Replacements in a nanobody directed at a plant thioredoxin domain

Target, a thioredoxin domain-containing protein from Pentapetalae: VVVKFSATWCKNCKEIASTYRDLADKHPSLVFLSVDVDEMTEFCTSFDIKATPTFYFLRSGQPMDKLVGANKVDLRRMLATIAELSARM

Starting nanobody: QVQLQESGGGLVQAGGSLRLSCAASGYTSSIVFMGWYRQAPGKEREFVAAISRGGSALYADSVKGRFTISRDNAKNTVYLQMNSLKPEDTAVYYCAAGKDFFFISAYWGQGTQVTVSS

Predicted starting complex, target first:
Amino acid sequence: VVVKFSATWCKNCKEIASTYRDLADKHPSLVFLSVDVDEMTEFCTSFDIKATPTFYFLRSGQPMDKLVGANKVDLRRMLATIAELSARM
Amino acid sequence: QVQLQESGGGLVQAGGSLRLSCAASGYTSSIVFMGWYRQAPGKEREFVAAISRGGSALYADSVKGRFTISRDNAKNTVYLQMNSLKPEDTAVYYCAAGKDFFFISAYWGQGTQVTVSS
Repeated sequence: VVVKFSATWCKNCKEIASTYRDLADKHPSLVFLSVDVDEMTEFCTSFDIKATPTFYFLRSGQPMDKLVGANKVDLRRMLATIAELSARM
Repeated sequence: QVQLQESGGGLVQAGGSLRLSCAASGYTSSIVFMGWYRQAPGKEREFVAAISRGGSALYADSVKGRFTISRDNAKNTVYLQMNSLKPEDTAVYYCAAGKDFFFISAYWGQGTQVTVSS
């Protein structure tokens, strides 16, 4: 599972949106979720979200990794890693 | 200590509907999120939907528009209304309750089988 914490006013979130969508299309076996930090504040309370976008990478309910910011290279690499681990299991 | 009991699973034809229920008992004041995961044979358990105490809902893309999660805070019960069911929805559906929607330190039910025939 990949969770993106974002906001509609967030410039960096807009800049990475197409990359995120392309990656979601390439990994149909993964579940992609989007949380709006302003509209869905209860979904953010358990996590220290200090910047948007923030990406959490989870497997079987457990966090495996976290990416803060709109780094497309890191996002692609981390998604490829999670997808490969899910495929081998 | 929280106990979760699912109900409402069964066999249904494609295009049909089912409503799952999950009642929580025990120290339910610590529950912020309730939700549903499912596990098909040979696959990992996957997120379906979660709902906050305040009523905000989050859905997996594969079920948006077909499934609706709701909760009755007075009864500490979460519901999953499943419409337009497809054979790929066939799975054991697990209820979860906890302090976050990742359900890292969550309580889990025993599961209820949902089977969708074509």

The site combines a target helix carrying Glu42 and Phe43, strand residues Leu33, Val35 and Leu58, and loop residues Met40 and Phe47. The nanobody covers this largely hydrophobic surface with CDR2 and CDR3, helped by Phe33 in CDR1 and its own framework Phe47. Numbering is sequential along each chain, not by an antibody scheme. All structures and effects come from comparing computed models of the complex, and none is measured. Each mutant is compared with the parent sequence, the best design so far.

1. With aspartate in place of Leu58 and histidine in place of Tyr59, both in CDR2, predicted affinity is lower. The parent's Leu58 rests on target Leu33, Val35, Met40 and Phe43, while Tyr59 only grazes Leu33. The mutant has no reliable pose. Burying a carboxylate in this greasy patch is a plausible cost, though the replacements are not separated.

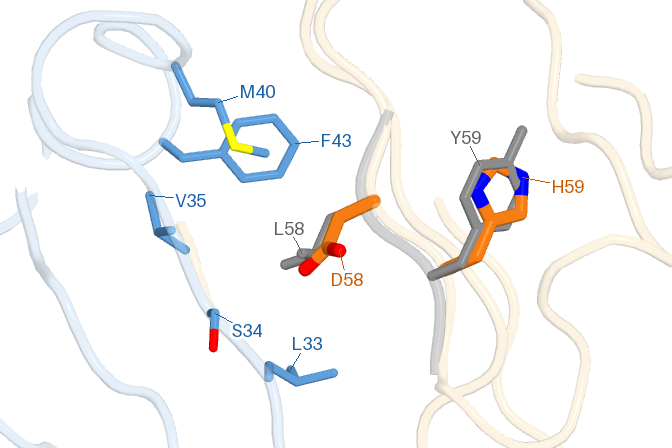
Asp58 and His59, laid onto the parent's pose near target Leu33, Val35, Met40 and Phe43, with old side chains gray, new ones orange and target residues blue. Each close-up shows one of several predicted models, with close polar atoms joined by dashes; the text follows the consensus of the predictions, so the two can differ.

2. The mutant with serine in place of Gly54 (CDR2) and tyrosine in place of Phe101 (CDR3) is predicted to bind more weakly. In the parent, the Gly54 backbone hydrogen-bonds to target Glu42, and Phe101 lies against target Phe43. The mutant's placement is uncertain, but the tyrosine hydroxyl may lack a partner among nonpolar neighbors.

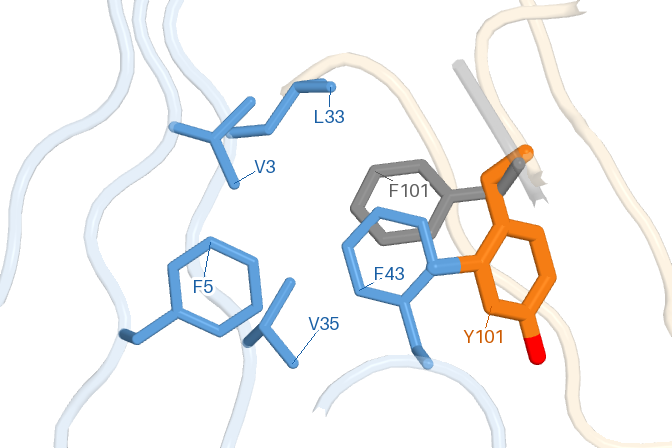
Tyrosine in place of Phe101, with target Val3, Leu33 and Phe43.

3. Here glutamate in place of Gly54 and leucine in place of Phe101 lower predicted binding. No dependable pose emerges. Glutamate could repel target Glu42, and leucine gives up the aromatic ring that meets target Phe43; either might matter.

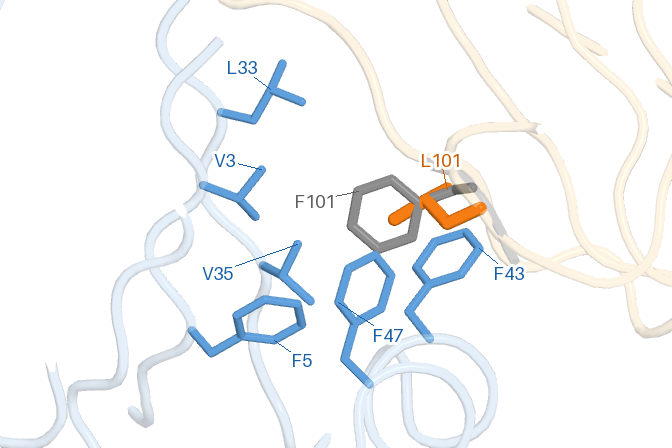
Leucine in place of Phe101, with target Leu33, Phe43 and Phe47.

4. Leucine in place of Asp100 and aspartate in place of Phe102, both in CDR3, leave the nanobody a weaker binder in the model. Asp100 has no lasting target contact, whereas Phe102 sits on the target's Phe47 and Leu58. The mutant cannot be placed with confidence, perhaps because a charge suits that hydrophobic pair poorly.

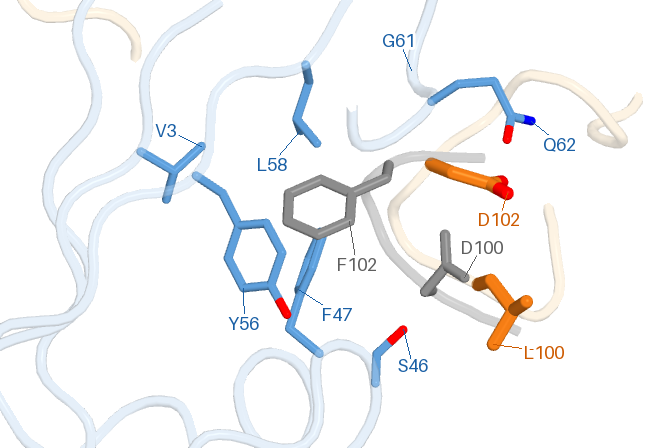
Leu100 and Asp102, with target Ser46, Phe47 and Leu58.

5. Arginine in place of Ala50 and lysine in place of Ser52, both in CDR2, are predicted to disfavor complex formation. Ala50 just reaches target Phe43, and Ser52 hydrogen-bonds to target Glu42. Despite the nearby acid, the mutant finds no convincing pose, so two long cations may simply be too bulky here.

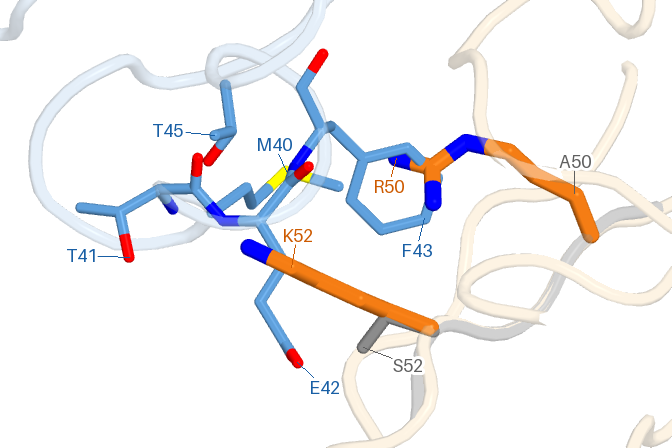
Arg50 and Lys52, laid onto the parent's pose near target Glu42 and Phe43.

6. With tryptophan in place of Phe101, predicted affinity is higher. Phenylalanine packs against target Phe43, but the indole also covers target Val3, Leu33 and Phe47 and hydrogen-bonds to the Phe43 backbone. A broader ring with a donor nitrogen seems to suit this hollow. Elsewhere, binder Asp61 gains a hydrogen bond to target Ser34, and Phe102 exchanges target Leu58 for Ser46. This mutant becomes the parent sequence.

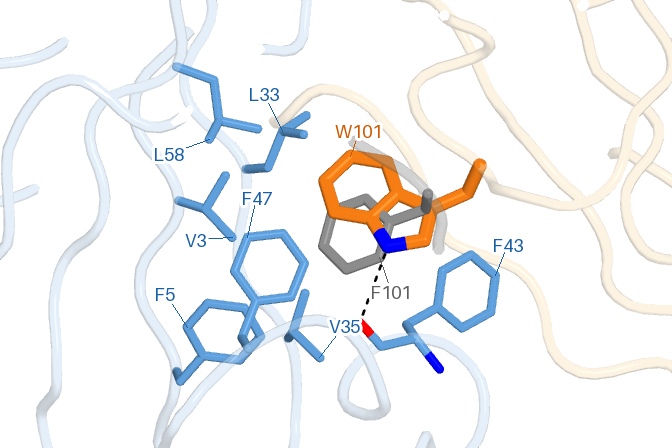
Tryptophan in place of Phe101, with target Val3, Leu33, Phe43 and Phe47.

7. The mutant with tryptophan in place of Leu58 is predicted to bind far more weakly. Leucine nestles among target Val35, Met40 and Phe43, while the mutant has no trustworthy pose. Hydrophobicity alone appears insufficient, and the indole may be too large.

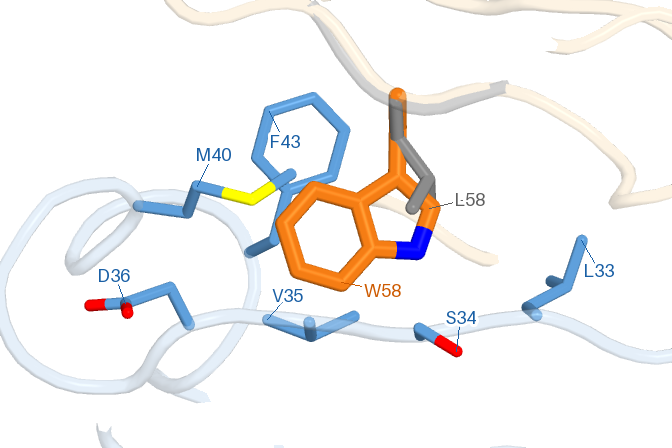
Tryptophan in place of Leu58, laid onto the parent's pose near target Val35, Met40 and Phe43.

8. Here alanine in place of Tyr59 and arginine in place of Ile104 (CDR3) raise predicted binding. Position 59 still only brushes target Leu33, while position 104 moves from target Gly61 to Gln62, a polar neighbor that may suit arginine. Binder Asp61 adds a hydrogen bond to the target's Ser34 backbone, and binder Glu44 loses a salt bridge with target Arg59. Neither replacement can be credited alone, and both are carried forward.

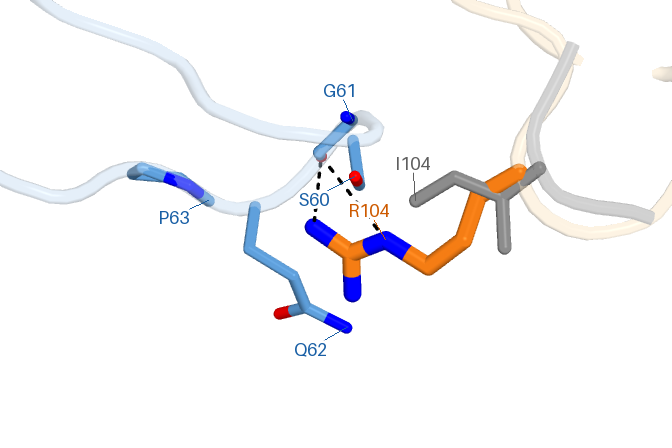
Arginine in place of Ile104, with target Gly61 and Gln62.

9. Leucine in place of Trp101 and serine in place of Arg104 leave a much weaker predicted binder. The parent's broad indole contacts, its bond to the target's Phe43 backbone and arginine's contact with target Gln62 give way to an uncertain pose. Leucine can supply neither the indole's area nor its donor, which may account for much of the loss.

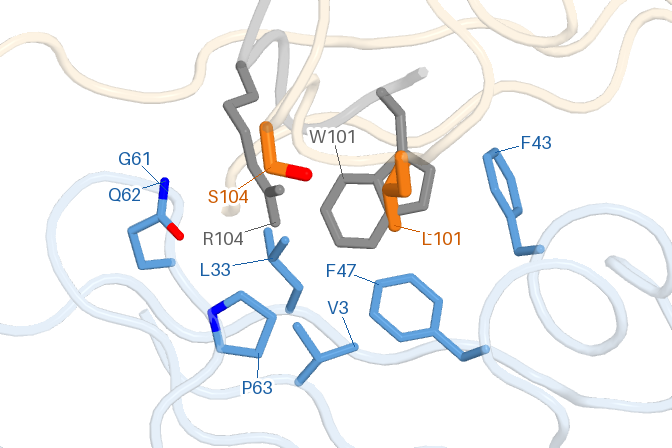
Leu101 and Ser104, with target Leu33, Phe43, Phe47 and Gln62.

10. Phenylalanine in place of Leu58 is predicted to strongly disfavor complex formation. Again no reliable pose is found. Both aromatics fare badly as single replacements, suggesting that target Val35, Met40 and Phe43 fit a compact, branched side chain better than a flat ring.

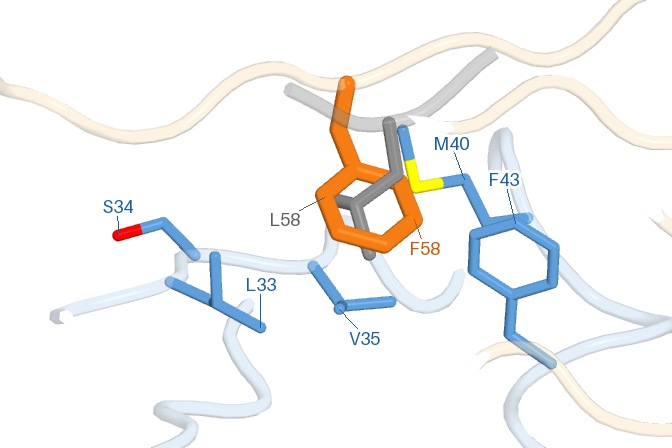
Phenylalanine in place of Leu58, with target Val35, Met40 and Phe43.

11. With serine in place of Phe102 and tyrosine in place of Arg104, predicted affinity is far lower. Phe102 touches target Ser46, Phe47 and Gly61, of which serine keeps only Gly61. Tyrosine retains the contact with target Gln62 and adds a hydrogen bond to it, so the lost hydrophobic cover at 102 is the likelier cause.

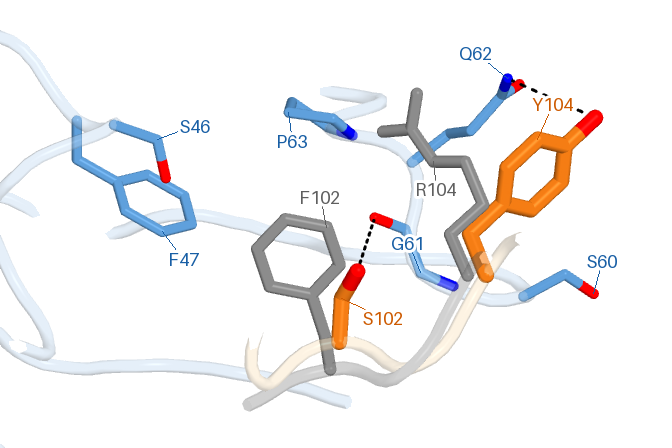
Ser102 and Tyr104, with target Ser46, Phe47, Gly61 and Gln62.

12. The mutant with threonine in place of Ser52 and leucine in place of Arg104 is predicted to bind about as well as the parent. Threonine loses the hydrogen bond to target Glu42 but touches both Glu42 and Phe43. Leucine reaches target Gly61 as well as Gln62. Added packing may offset the lost bond, and the parent sequence stays.

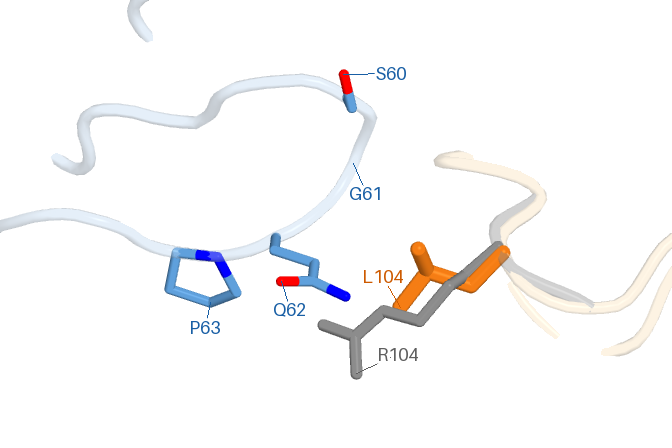
Leucine in place of Arg104, with target Gly61 and Gln62.

13. Here phenylalanine in place of Trp101 lowers predicted binding. The smaller ring keeps target Leu33, Phe43 and Phe47 but loses Val3 and the backbone hydrogen bond. Binder Asp61 loses its bond to the target's Ser34 backbone, Phe102 shifts from target Ser46 to Leu58, and the binder's own Leu58 regains target Leu33. This reversal supports a preference for the indole.

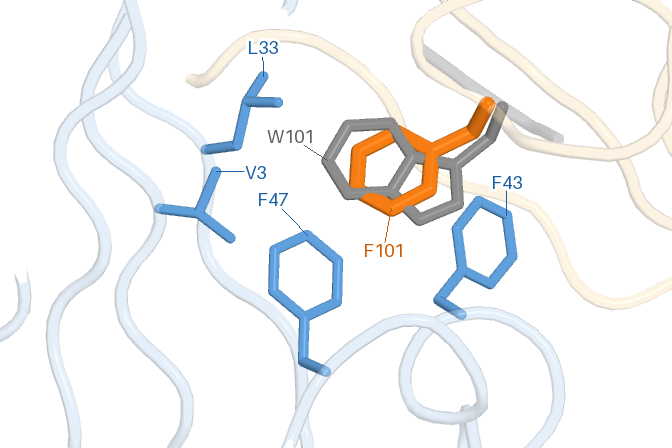
Phenylalanine in place of Trp101, with target Val3, Leu33, Phe43 and Phe47.

14. Lysine in place of Gly54 and leucine in place of Phe102 leave a stronger predicted binder. Glycine by now hardly reaches target Glu42, whereas lysine packs against it, and Ser52 stops doing so. Opposite charges may help, although no salt bridge appears. Leucine trades target Ser46, Phe47 and Gly61 for target Leu58, remaining on a hydrophobic partner. Their separate effects are unknown, and both enter the parent sequence.

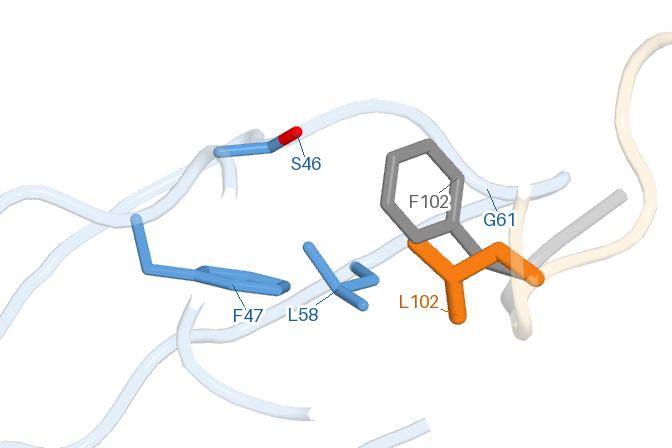
Leucine in place of Phe102, with target Ser46, Phe47, Leu58 and Gly61.

15. Tyrosine in place of Ser56 (CDR2) and glutamine in place of Arg104 are predicted to disfavor complex formation. Serine skims target Glu39, Met40, Glu42 and Phe43, while tyrosine leans on Glu39 alone. Arginine, now bonded to the target's Gly61 backbone, gives way to a glutamine that bonds to the Ser60 backbone and Gln62 and still touches Gly61. These contacts do not readily explain the decline.

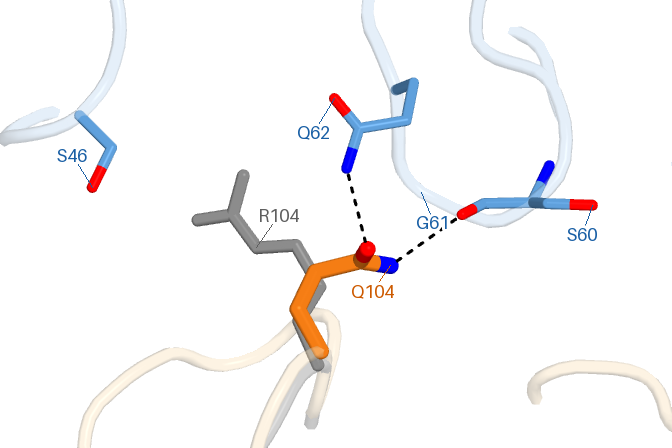
Glutamine in place of Arg104, with target Ser60, Gly61 and Gln62.

16. With aspartate in place of Gly98 and asparagine in place of Ser105, both in CDR3, predicted affinity is higher. Neither position holds a steady target contact before or after, and Leu102 loses target Leu58. The contacts offer no explanation, though an effect on loop shape is possible. Both replacements are kept.

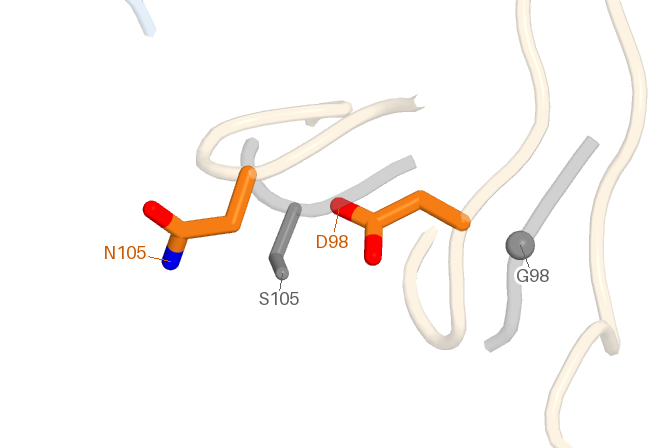
Asp98 and Asn105, with no target residue close enough to be drawn.

Mutant 16 is the best design overall. It carries Lys54, Ala59, Asp98, Trp101, Leu102, Arg104 and Asn105, has a confidently modelled interface, and is predicted to bind far better than the starting nanobody.

Final sequence: QVQLQESGGGLVQAGGSLRLSCAASGYTSSIVFMGWYRQAPGKEREFVAAISRKGSALAADSVKGRFTISRDNAKNTVYLQMNSLKPEDTAVYYCAADKDWLFRNAYWGQGTQVTVSS

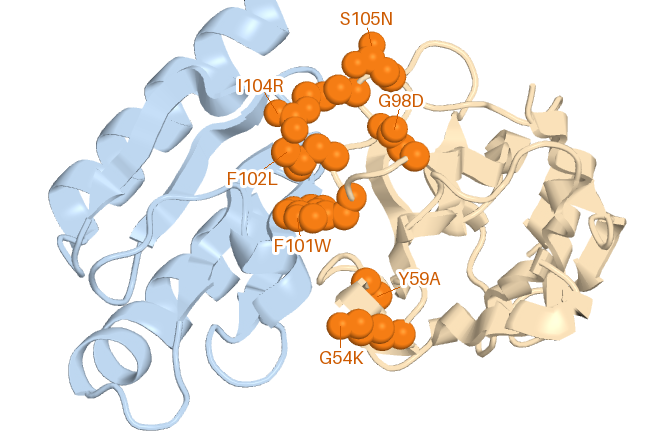
The whole final complex, with the target pale blue, the binder pale orange and side chains that differ from the start as orange spheres.

The predictions favor a binder that covers the hydrophobic patch around target Phe43 with closely fitting side chains. The clearest preferences are tryptophan at 101, spanning target Leu33, Phe43 and Phe47 and bonding to the Phe43 backbone, and leucine at 58, against target Val35, Met40 and Phe43. Position 102 appears to need a hydrophobic residue, with leucine finally resting on target Phe47.

Around this core, binder Phe33 meets target Glu42 and Phe43, and Ser52 and Lys54 engage Glu42. In the framework, Glu46 touches target Val31, Phe47 lies on target Leu33, and Asp61 hydrogen-bonds to target Phe32 and Ser34. Position 104 seems more tolerant, accepting arginine or leucine beside target Gly61.

The predictions argue against aromatics at 58 and smaller side chains at 101. Less certainly, since these come from paired replacements, they also disfavor aspartate at 58, aspartate or serine at 102, and long cations at 50 and 52.